The starting design was an 80-residue helical minibinder directed at an Apple domain-containing protein from Gammaproteobacteria. Its first helix lay across the target's strands and neighboring loops and supplied nearly the whole interface, with a little help from the second helix. All structures and binding effects described here were computed, and none has been tested by experiment.

Target sequence: MKKKLLFGMAGLVMALGLQPAAEAMQWNTIRPGSTFRSFNLRVAAPEACERACFNDRYCRSWTYVKPYTLYGSQPRCLLKSAVPPARRDRCCVTGVKPPRYRY

Starting binder sequence: MSAAEKMIMLKEKVLNMLFAEETNQVENVLYGNGDNAGLSDEEKEKKLIKILKKYHKESKKLEKKFDKKILILAIKELLD

Predicted structure:
């Protein structure tokens, strides 16, 4: 009984559901290439792009592009079918989807 | 699924493909791939603006075409 409440009341565990030990977000980073889906986000939050990648069975990595950088005023999400080499760029936040989430 | 709903899904797929092409062209300019090697920052900026304008215009055309088709299909289904 209390174990369930501790899991539920540990709302921090829901944030940890992003699996930080496996593939943490890389801030100020872009991975050019292999984009198969590119779309504007409704919210300026890298987590929205990460979720889109985790929900897409073909996505292997993702790049969040900040508003007012590369694609105009809207934040943009790039879903990638591979994991291209990372490069530093303030435009962006990137993440890699671990193999265990590709089913 | 209704014909209108199928057309909405096709619209999303086509726009996603168009914007993926845009993204690949932008990245080729930024990182100097192919014919983009050795560009100055000013030359990169000019090319990027051109790419963004091209795909904005193309996306607007496609949205208009799809939205008209979706409306017609939705009206047909309502009258059915």
């Amino acid at each position: 009984m209390k174990k369930k409440l501790l899991f539920g009341m540990a709302g921090l565990v829901m944030a940890l559901g992003l699996q930080p030990a496996a593939e943490a977000m890389q801030w100020n980073t872009i991975r050019p290439g292999s984009t198969f889906r590119s779309f504007n986000l409704r919210v300026a939050a890298p987590e929205a792009c990460e979720r889109a990648c985790f929900n897409d069975r073909y996505c292997r990595s993702w790049t969040y592009v900040k508003p007012y950088t590369l694609y105009g005023s809207q934040p943009r999400c790039l879903l990638k079918s591979a994991v291209p080499p990372a490069r530093r760029d303030r435009c962006c936040v990137t993440g890699v989807k671990p193999p265990r989430y590709r089913y | 699924m209704s014909a209108a709903e199928k057309m909405i899904m096709l619209k999303e797929k086509v726009l996603n493909m168009l914007f993926a092409e845009e993204t690949n062209q932008v990245e080729n300019v930024l990182y100097g791939n192919g014919d983009n090697a050795g560009l100055s920052d000013e030359e990169k900026e000019k090319k990027l603006i051109k790419i963004l304008k091209k795909y904005h215009k193309e996306s607007k055309k496609l949205e208009k075409k799809f939205d008209k088709k979706i409306l017609i299909l939705a009206i047909k289904e309502l009258l059915d």

At one end of the site, the binder's Asn16, Phe19 and Ala20 rested on the target's stretch from Thr35 to Ser38. In the middle, binder residues Glu22, Thr23, Val26 and Leu52 gathered around the target's Tyr71. Farther along, the binder's Glu27, Leu30 and Tyr31 met the target's loops. Salt bridges joined binder Glu22 to target Arg76 and binder Glu27 to target Lys80.

## Candidate 1: T23F

The binder's Thr23 packed against the target's Thr35, Tyr71 and Leu78, and hydrogen-bonded to Ser38 and Tyr71. With phenylalanine in its place, the candidate ranked far worse than the starting design, and no reliable binding pose emerged. The ring was probably too large for this enclosed spot, and it had no hydroxyl to offer the polar partners there.

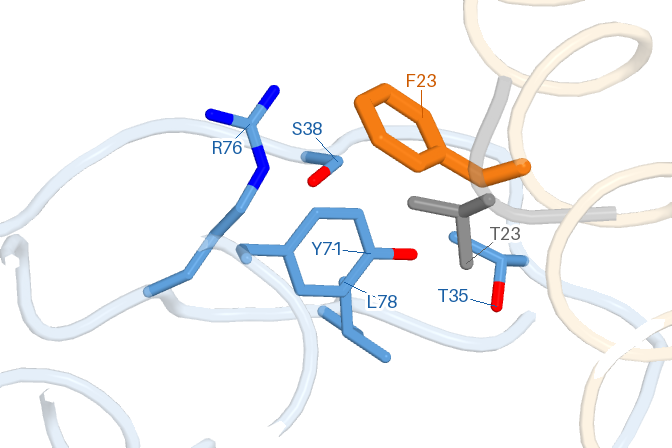
The binder's T23F replacement near target Thr35, Ser38, Tyr71, Arg76 and Leu78, with the old side chain in gray, the new one in orange and target residues in blue. Only one of the repeated predictions is pictured each time, with dashes for its possible hydrogen bonds; the text counts only contacts that most of the models share.

## Candidate 2: N24L

Asn24 of the binder only grazed the target's Gly33, Ser34 and Thr35. The predicted effect of leucine here was strongly negative, leaving the binder without a dependable placement. So light a contact hardly explained so large a loss, although an amide may suit the polar edge of this loop better than a hydrocarbon does.

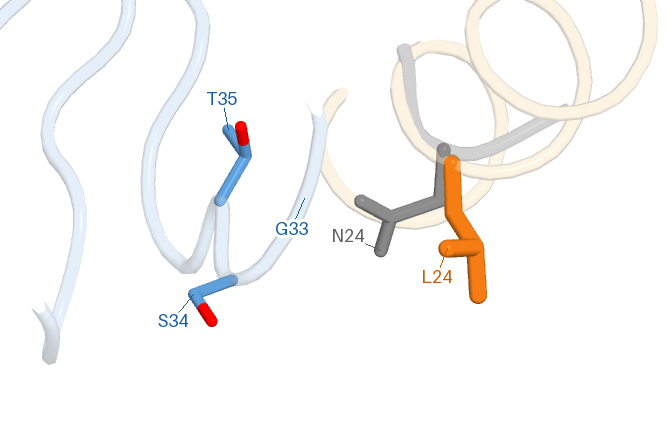
N24L beside target Gly33, Ser34 and Thr35, with the variant laid onto the earlier design's pose.

## Candidate 3: N16L, F19Q and E27R

Three replacements came together on the first helix. Binder Asn16 had rested on target Arg37, and binder Phe19 on target Ser38. Binder Glu27 had packed on the target's Pro32, hydrogen-bonded to the backbone of Gly33 and paired with Lys80.

The candidate was predicted to bind far worse, and its position on the target was uncertain. Putting arginine where an acid had faced a lysine was a plausible cause, but the blame could not be divided among the three.

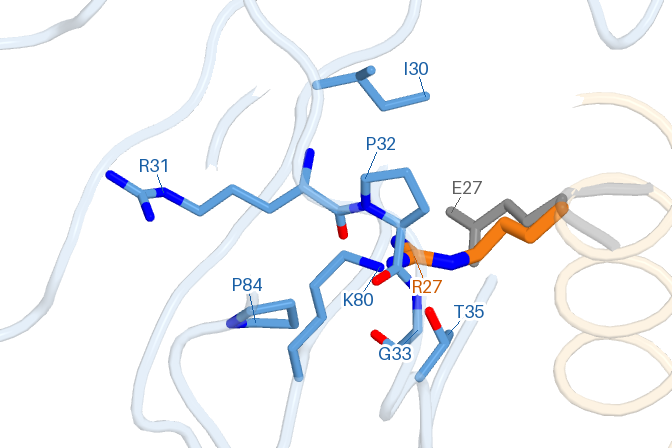
E27R near target Pro32, Gly33, Thr35 and Lys80, with the variant superimposed on the earlier design's pose.

## Candidate 4: V26I

The binder's Val26 lay against the target's Tyr71, and isoleucine lengthened it by a single carbon. This candidate underperformed badly in silico and yielded no convincing complex. The packing around the tyrosine may have been too close to admit even that addition.

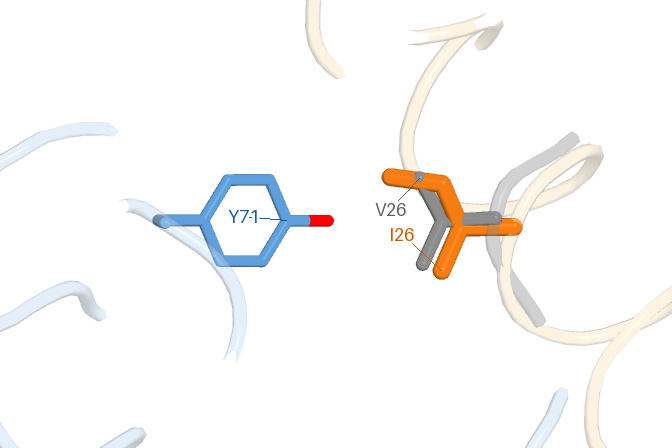
V26I next to the target's Tyr71.

## Candidate 5: E21H

Glu21, on the binder's first helix, had no consistent contact with the target. Exchanging it for histidine gave a candidate that ranked better and became the running best.

The histidine made no lasting contact either. Instead, the binder's Asn16 gained a backbone-to-backbone hydrogen bond with target Ser38 and began to pack on Phe39. The benefit therefore seemed indirect, perhaps a small shift in how the helix settled.

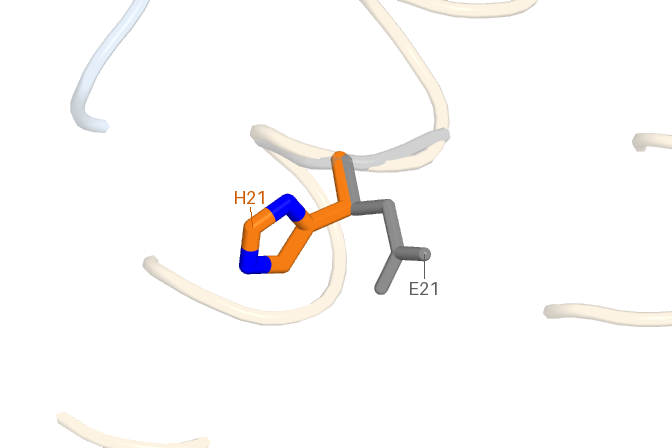
E21H on the binder, with no target residue close enough to be drawn.

## Candidate 6: F19Y

Tyrosine added a hydroxyl to the binder's Phe19, whose ring sat on the target's Ser38. The result ranked worse than the running best. The new ring still lay on Ser38, but binder Asn16 lost both its backbone bond to that serine and its packing on target Phe39. A polar tip on the ring may have nudged this end of the helix out of place.

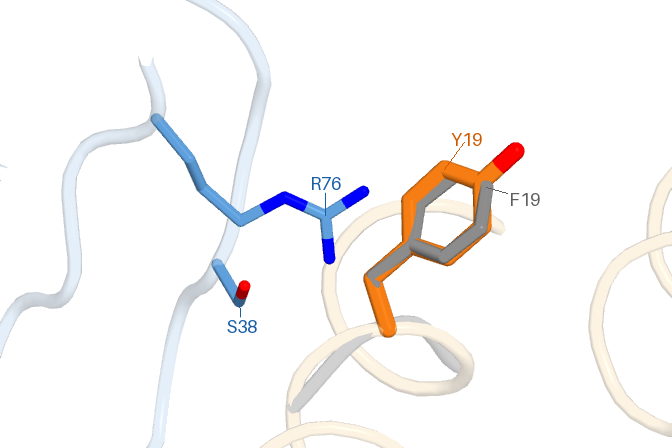
F19Y with the target's Ser38 and Arg76.

## Candidate 7: L30K

The binder's Leu30, which packed on Leu70 in a target loop, was replaced by lysine. Predicted binding was about unchanged, and the running best was kept.

The lysine still leaned on Leu70 and also formed a salt bridge with target Asp89. Elsewhere, binder Asn16 lost its backbone bond to target Ser38, binder Thr23 its packing on target Tyr71, and binder Asn24 a hydrogen bond it had been making to the backbone of target Thr35. The gain and the losses may have canceled.

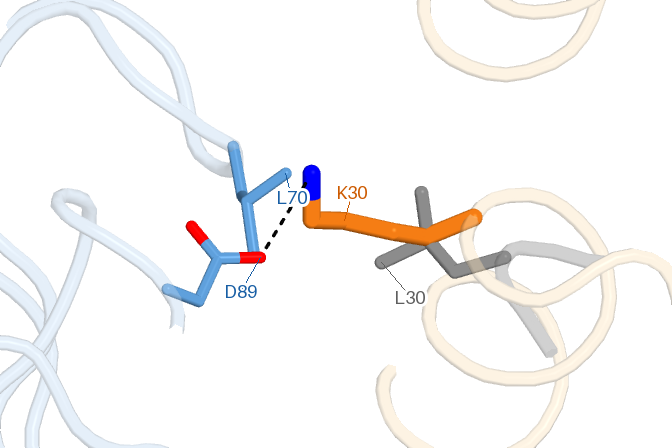
L30K with the target's Leu70 and Asp89.

## Candidate 8: F19R

Here arginine took the place of binder Phe19, the ring resting on target Ser38. The predicted effect was large and negative. The packing on Ser38 disappeared, and the new positive charge sat close to the target's Arg76. Binder Asn16 also lost its hold on target Arg37, Ser38 and Phe39, suggesting that repulsion between the arginines had loosened this end of the interface.

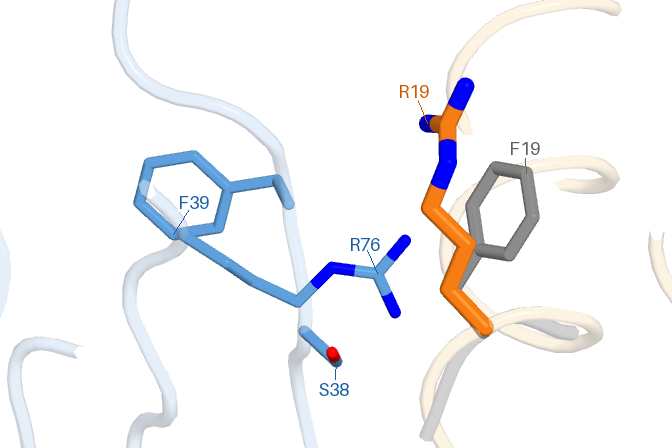
F19R near target Ser38, Phe39 and Arg76.

## Candidate 9: N16G

In the running best, binder Asn16 packed on the target's Arg37 and Phe39 while its backbone bonded to that of Ser38. Reducing it to glycine produced a candidate that outperformed the running best in silico and replaced it, with His21 carried along.

The packing went, but the backbone hydrogen bond stayed. Glycine usually costs a helix some stability, yet here the absence of a side chain may have let the two backbones approach more comfortably.

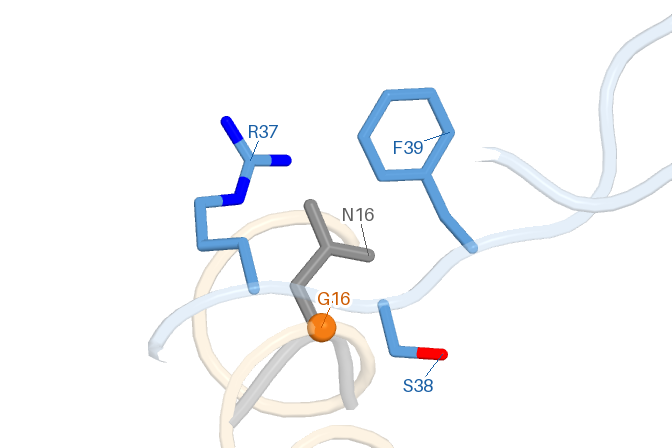
N16G beside target Arg37, Ser38 and Phe39.

## Candidate 10: F19R

Arginine was again substituted for binder Phe19, still seated on target Ser38, this time with Gly16 present. The candidate ranked far below the running best.

The arginine did pack on Ser38, but it remained near the like charge of target Arg76. Binder Gly16 lost its backbone bond to Ser38, and binder Thr23 its hydrogen bond to target Tyr71. Since the charge clash appeared in both backgrounds, it was the likeliest explanation.

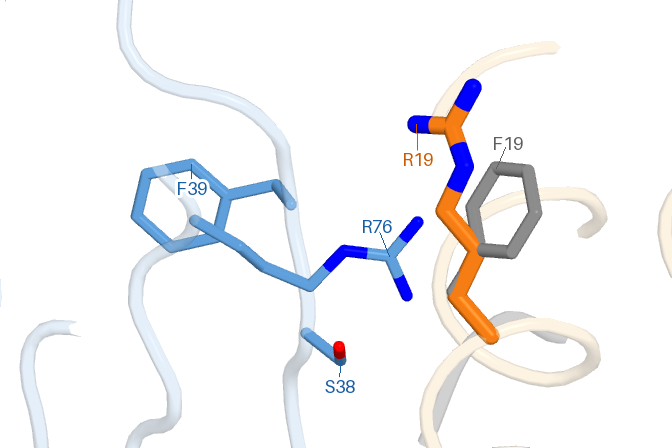
F19R in the Gly16 design, near target Ser38, Phe39 and Arg76.

## Candidate 11: E22A

The binder's Glu22 packed against the target's Tyr71 and formed a salt bridge with Arg76. Trimmed to alanine, it gave a candidate predicted to bind much worse, for which no trustworthy pose was found. Alanine favors helices, so the loss more likely came from the interface, where a methyl group could not replace the long acidic side chain.

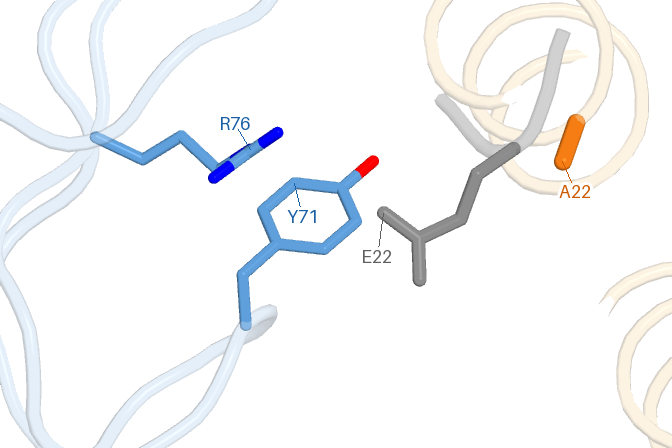
E22A with the target's Tyr71 and Arg76.

## Candidate 12: K50E

This replacement reversed the charge of Lys50, a residue on the binder's second helix that did not regularly touch the target. The candidate ranked about level with the running best and was not adopted. The glutamate stayed clear of the target too, which probably explained the tolerance.

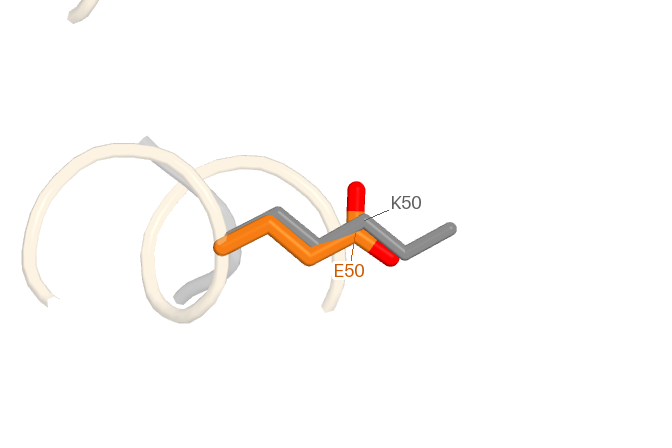
K50E on the binder, with no target residue near enough to show.

## Candidate 13: E22Y

Tyrosine was put in place of binder Glu22, the partner of target Tyr71 and Arg76. It underperformed by a wide margin in silico, and the complex could not be modeled with confidence. An aromatic ring can stack on either of those partners, but this one did not stand in for the acid. With a small and a large neutral residue both faring poorly, the negative charge looked like the important feature.

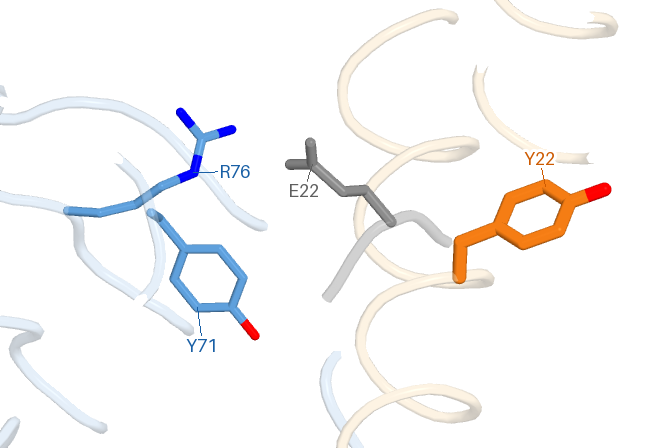
E22Y with the target's Tyr71 and Arg76.

## Candidate 14: L15K, L30F and L52I

Three binder leucines were replaced at once. Leu15 had brushed the target's Ser38, Leu30 had packed on Leu70, and Leu52 had reached from the second helix to Tyr71. Their combined predicted effect was strongly negative.

Lys15 remained marginal, and Phe30 still packed on target Leu70. Ile52, however, no longer packed on Tyr71 and merely skimmed Leu70. Losing that support for the target's tyrosine may have mattered, though no replacement was tested alone.

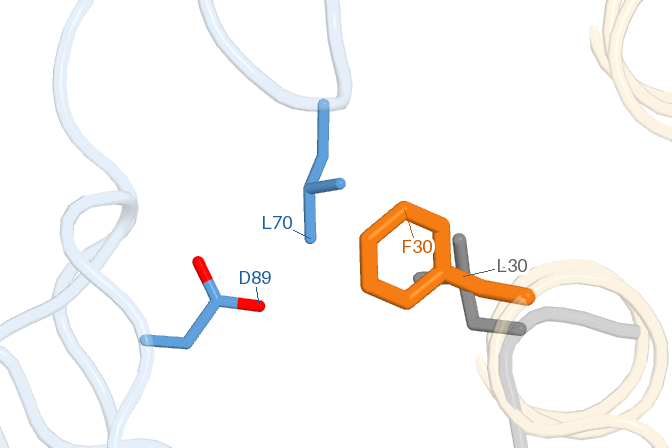
L30F with the target's Leu70 and Asp89.

## Candidate 15: T23D

Aspartate replaced binder Thr23, which nestled among target Thr35, Tyr71 and Leu78 and hydrogen-bonded to Ser38 and Tyr71. The candidate ranked far worse and had no well-defined pose. Aspartate is close to threonine in size, but it would bury a charge, lose the methyl group and be unable to donate a side-chain hydrogen bond. Taken with the phenylalanine result, this suggested a site needing both compactness and a neutral hydroxyl.

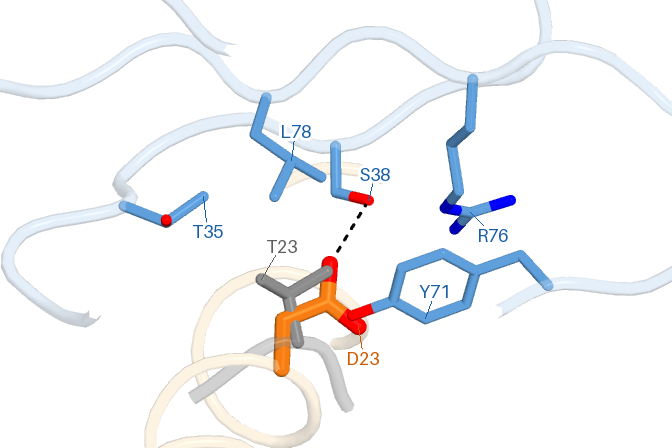
T23D among target Thr35, Ser38, Tyr71, Arg76 and Leu78.

## Candidate 16: E12D, L15F and Y31E

Of the binder residues changed here, Glu12 had no stable target contact and Leu15 only just reached target Ser38. Tyr31 packed on the target's Ile30, Pro32 and Arg87 and hydrogen-bonded to Asp89. The candidate was predicted to bind far worse than the running best.

Asp12 and Phe15 were as peripheral as their predecessors. Glu31 kept the packing on Pro32 and Arg87 and gained a salt bridge with the latter, but lost Ile30 and Asp89. The ion pair may have been a poor trade for the broad ring, although the other replacements could also have contributed.

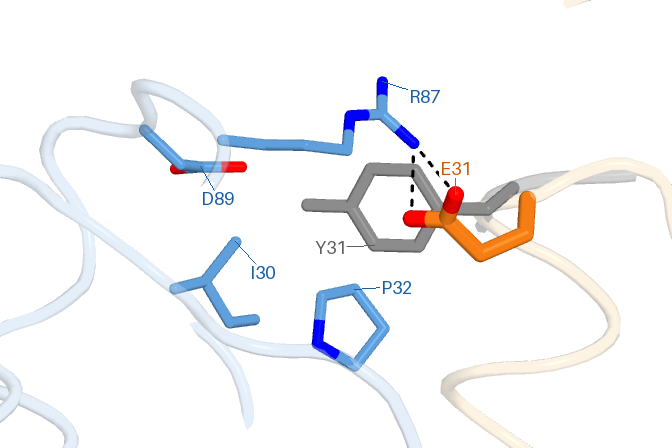
Y31E near target Ile30, Pro32, Arg87 and Asp89.

## Candidate 17: L30K, L48A and K50E

The binder's Leu30, lying on target Leu70, became lysine, while Leu48 and Lys50, both on the second helix and without persistent target contacts, became alanine and glutamate. This candidate ranked better, and all three replacements passed into the running best.

Lys30 packed on Leu70 and bridged to target Asp89, while binder Glu22 stopped packing on target Tyr71. Ala48 and Glu50 stayed off the target. L30K and K50E had each been neutral alone, so L48A or the combination may have been responsible, but the contacts did not settle it.

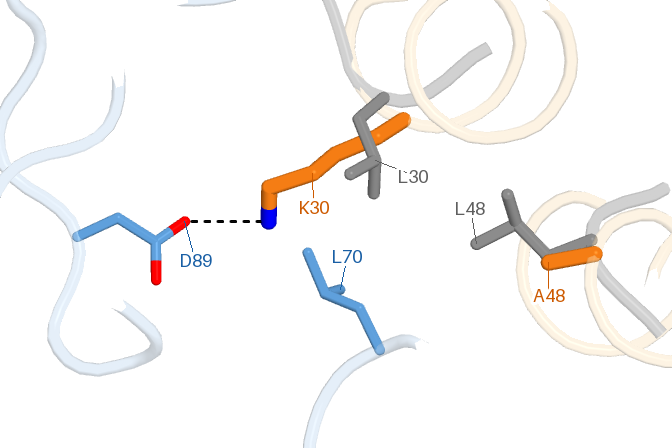
L30K and L48A, shown with the target's Leu70 and Asp89.

## Candidate 18: K30L

Binder Lys30, which touched target Leu70 and paired with Asp89, was returned to leucine. The predicted effect was roughly neutral, so the lysine stayed.

The leucine had no salt bridge and only glanced off Leu70. Meanwhile, binder Asn24 gained packing on target Thr35 and a hydrogen bond to its backbone, and binder Tyr31 gained a backbone hydrogen bond with target Arg87. These may have compensated, and the salt bridge seemed unlikely to explain the preceding gain by itself.

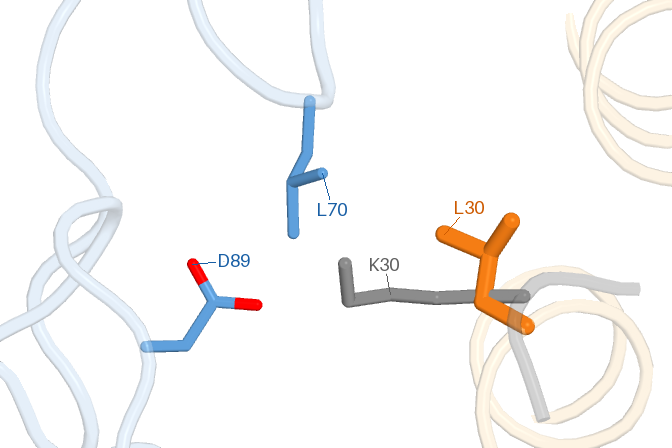
K30L with the target's Leu70 and Asp89.

## The final design

The best design overall was candidate 17, carrying N16G, E21H, L30K, L48A and K50E. It ranked far better than the start, and its interface was predicted with confidence.

Final binder sequence: MSAAEKMIMLKEKVLGMLFAHETNQVENVKYGNGDNAGLSDEEKEKKAIEILKKYHKESKKLEKKFDKKILILAIKELLD

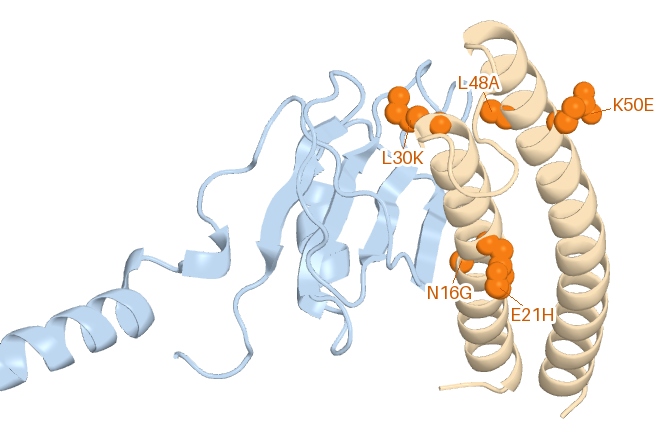
The whole final complex, with the target in pale blue, the binder in pale orange and the side chains that differ from the start as orange spheres.

## What this target wants

The predictions favored a closely fitted center around the target's Tyr71. On the binder, that meant a compact, hydroxyl-bearing threonine at 23, valine at 26 and an acid at 22 facing target Arg76. Extra bulk at 23 or 26, an acid at 23 and neutral replacements at 22 were all strongly disfavored.

Near target Ser38, the models preferred glycine at binder position 16, with its backbone hydrogen bond, and phenylalanine at 19, where tyrosine hurt and arginine hurt badly. At 24 they preferred asparagine to leucine. The binder's Glu27 against target Lys80, Tyr31 against target Pro32 and Arg87, and Leu52 against target Tyr71 also looked worth keeping, though each was changed only alongside other residues.

Binder position 30 accepted leucine or lysine about equally, and a new salt bridge was no guarantee of better predicted binding. Positions off the interface also counted, as His21 showed. Overall, the predictions favored preserving the central contacts and keeping positive charge away from the target's Arg76, while adjusting the residues around them.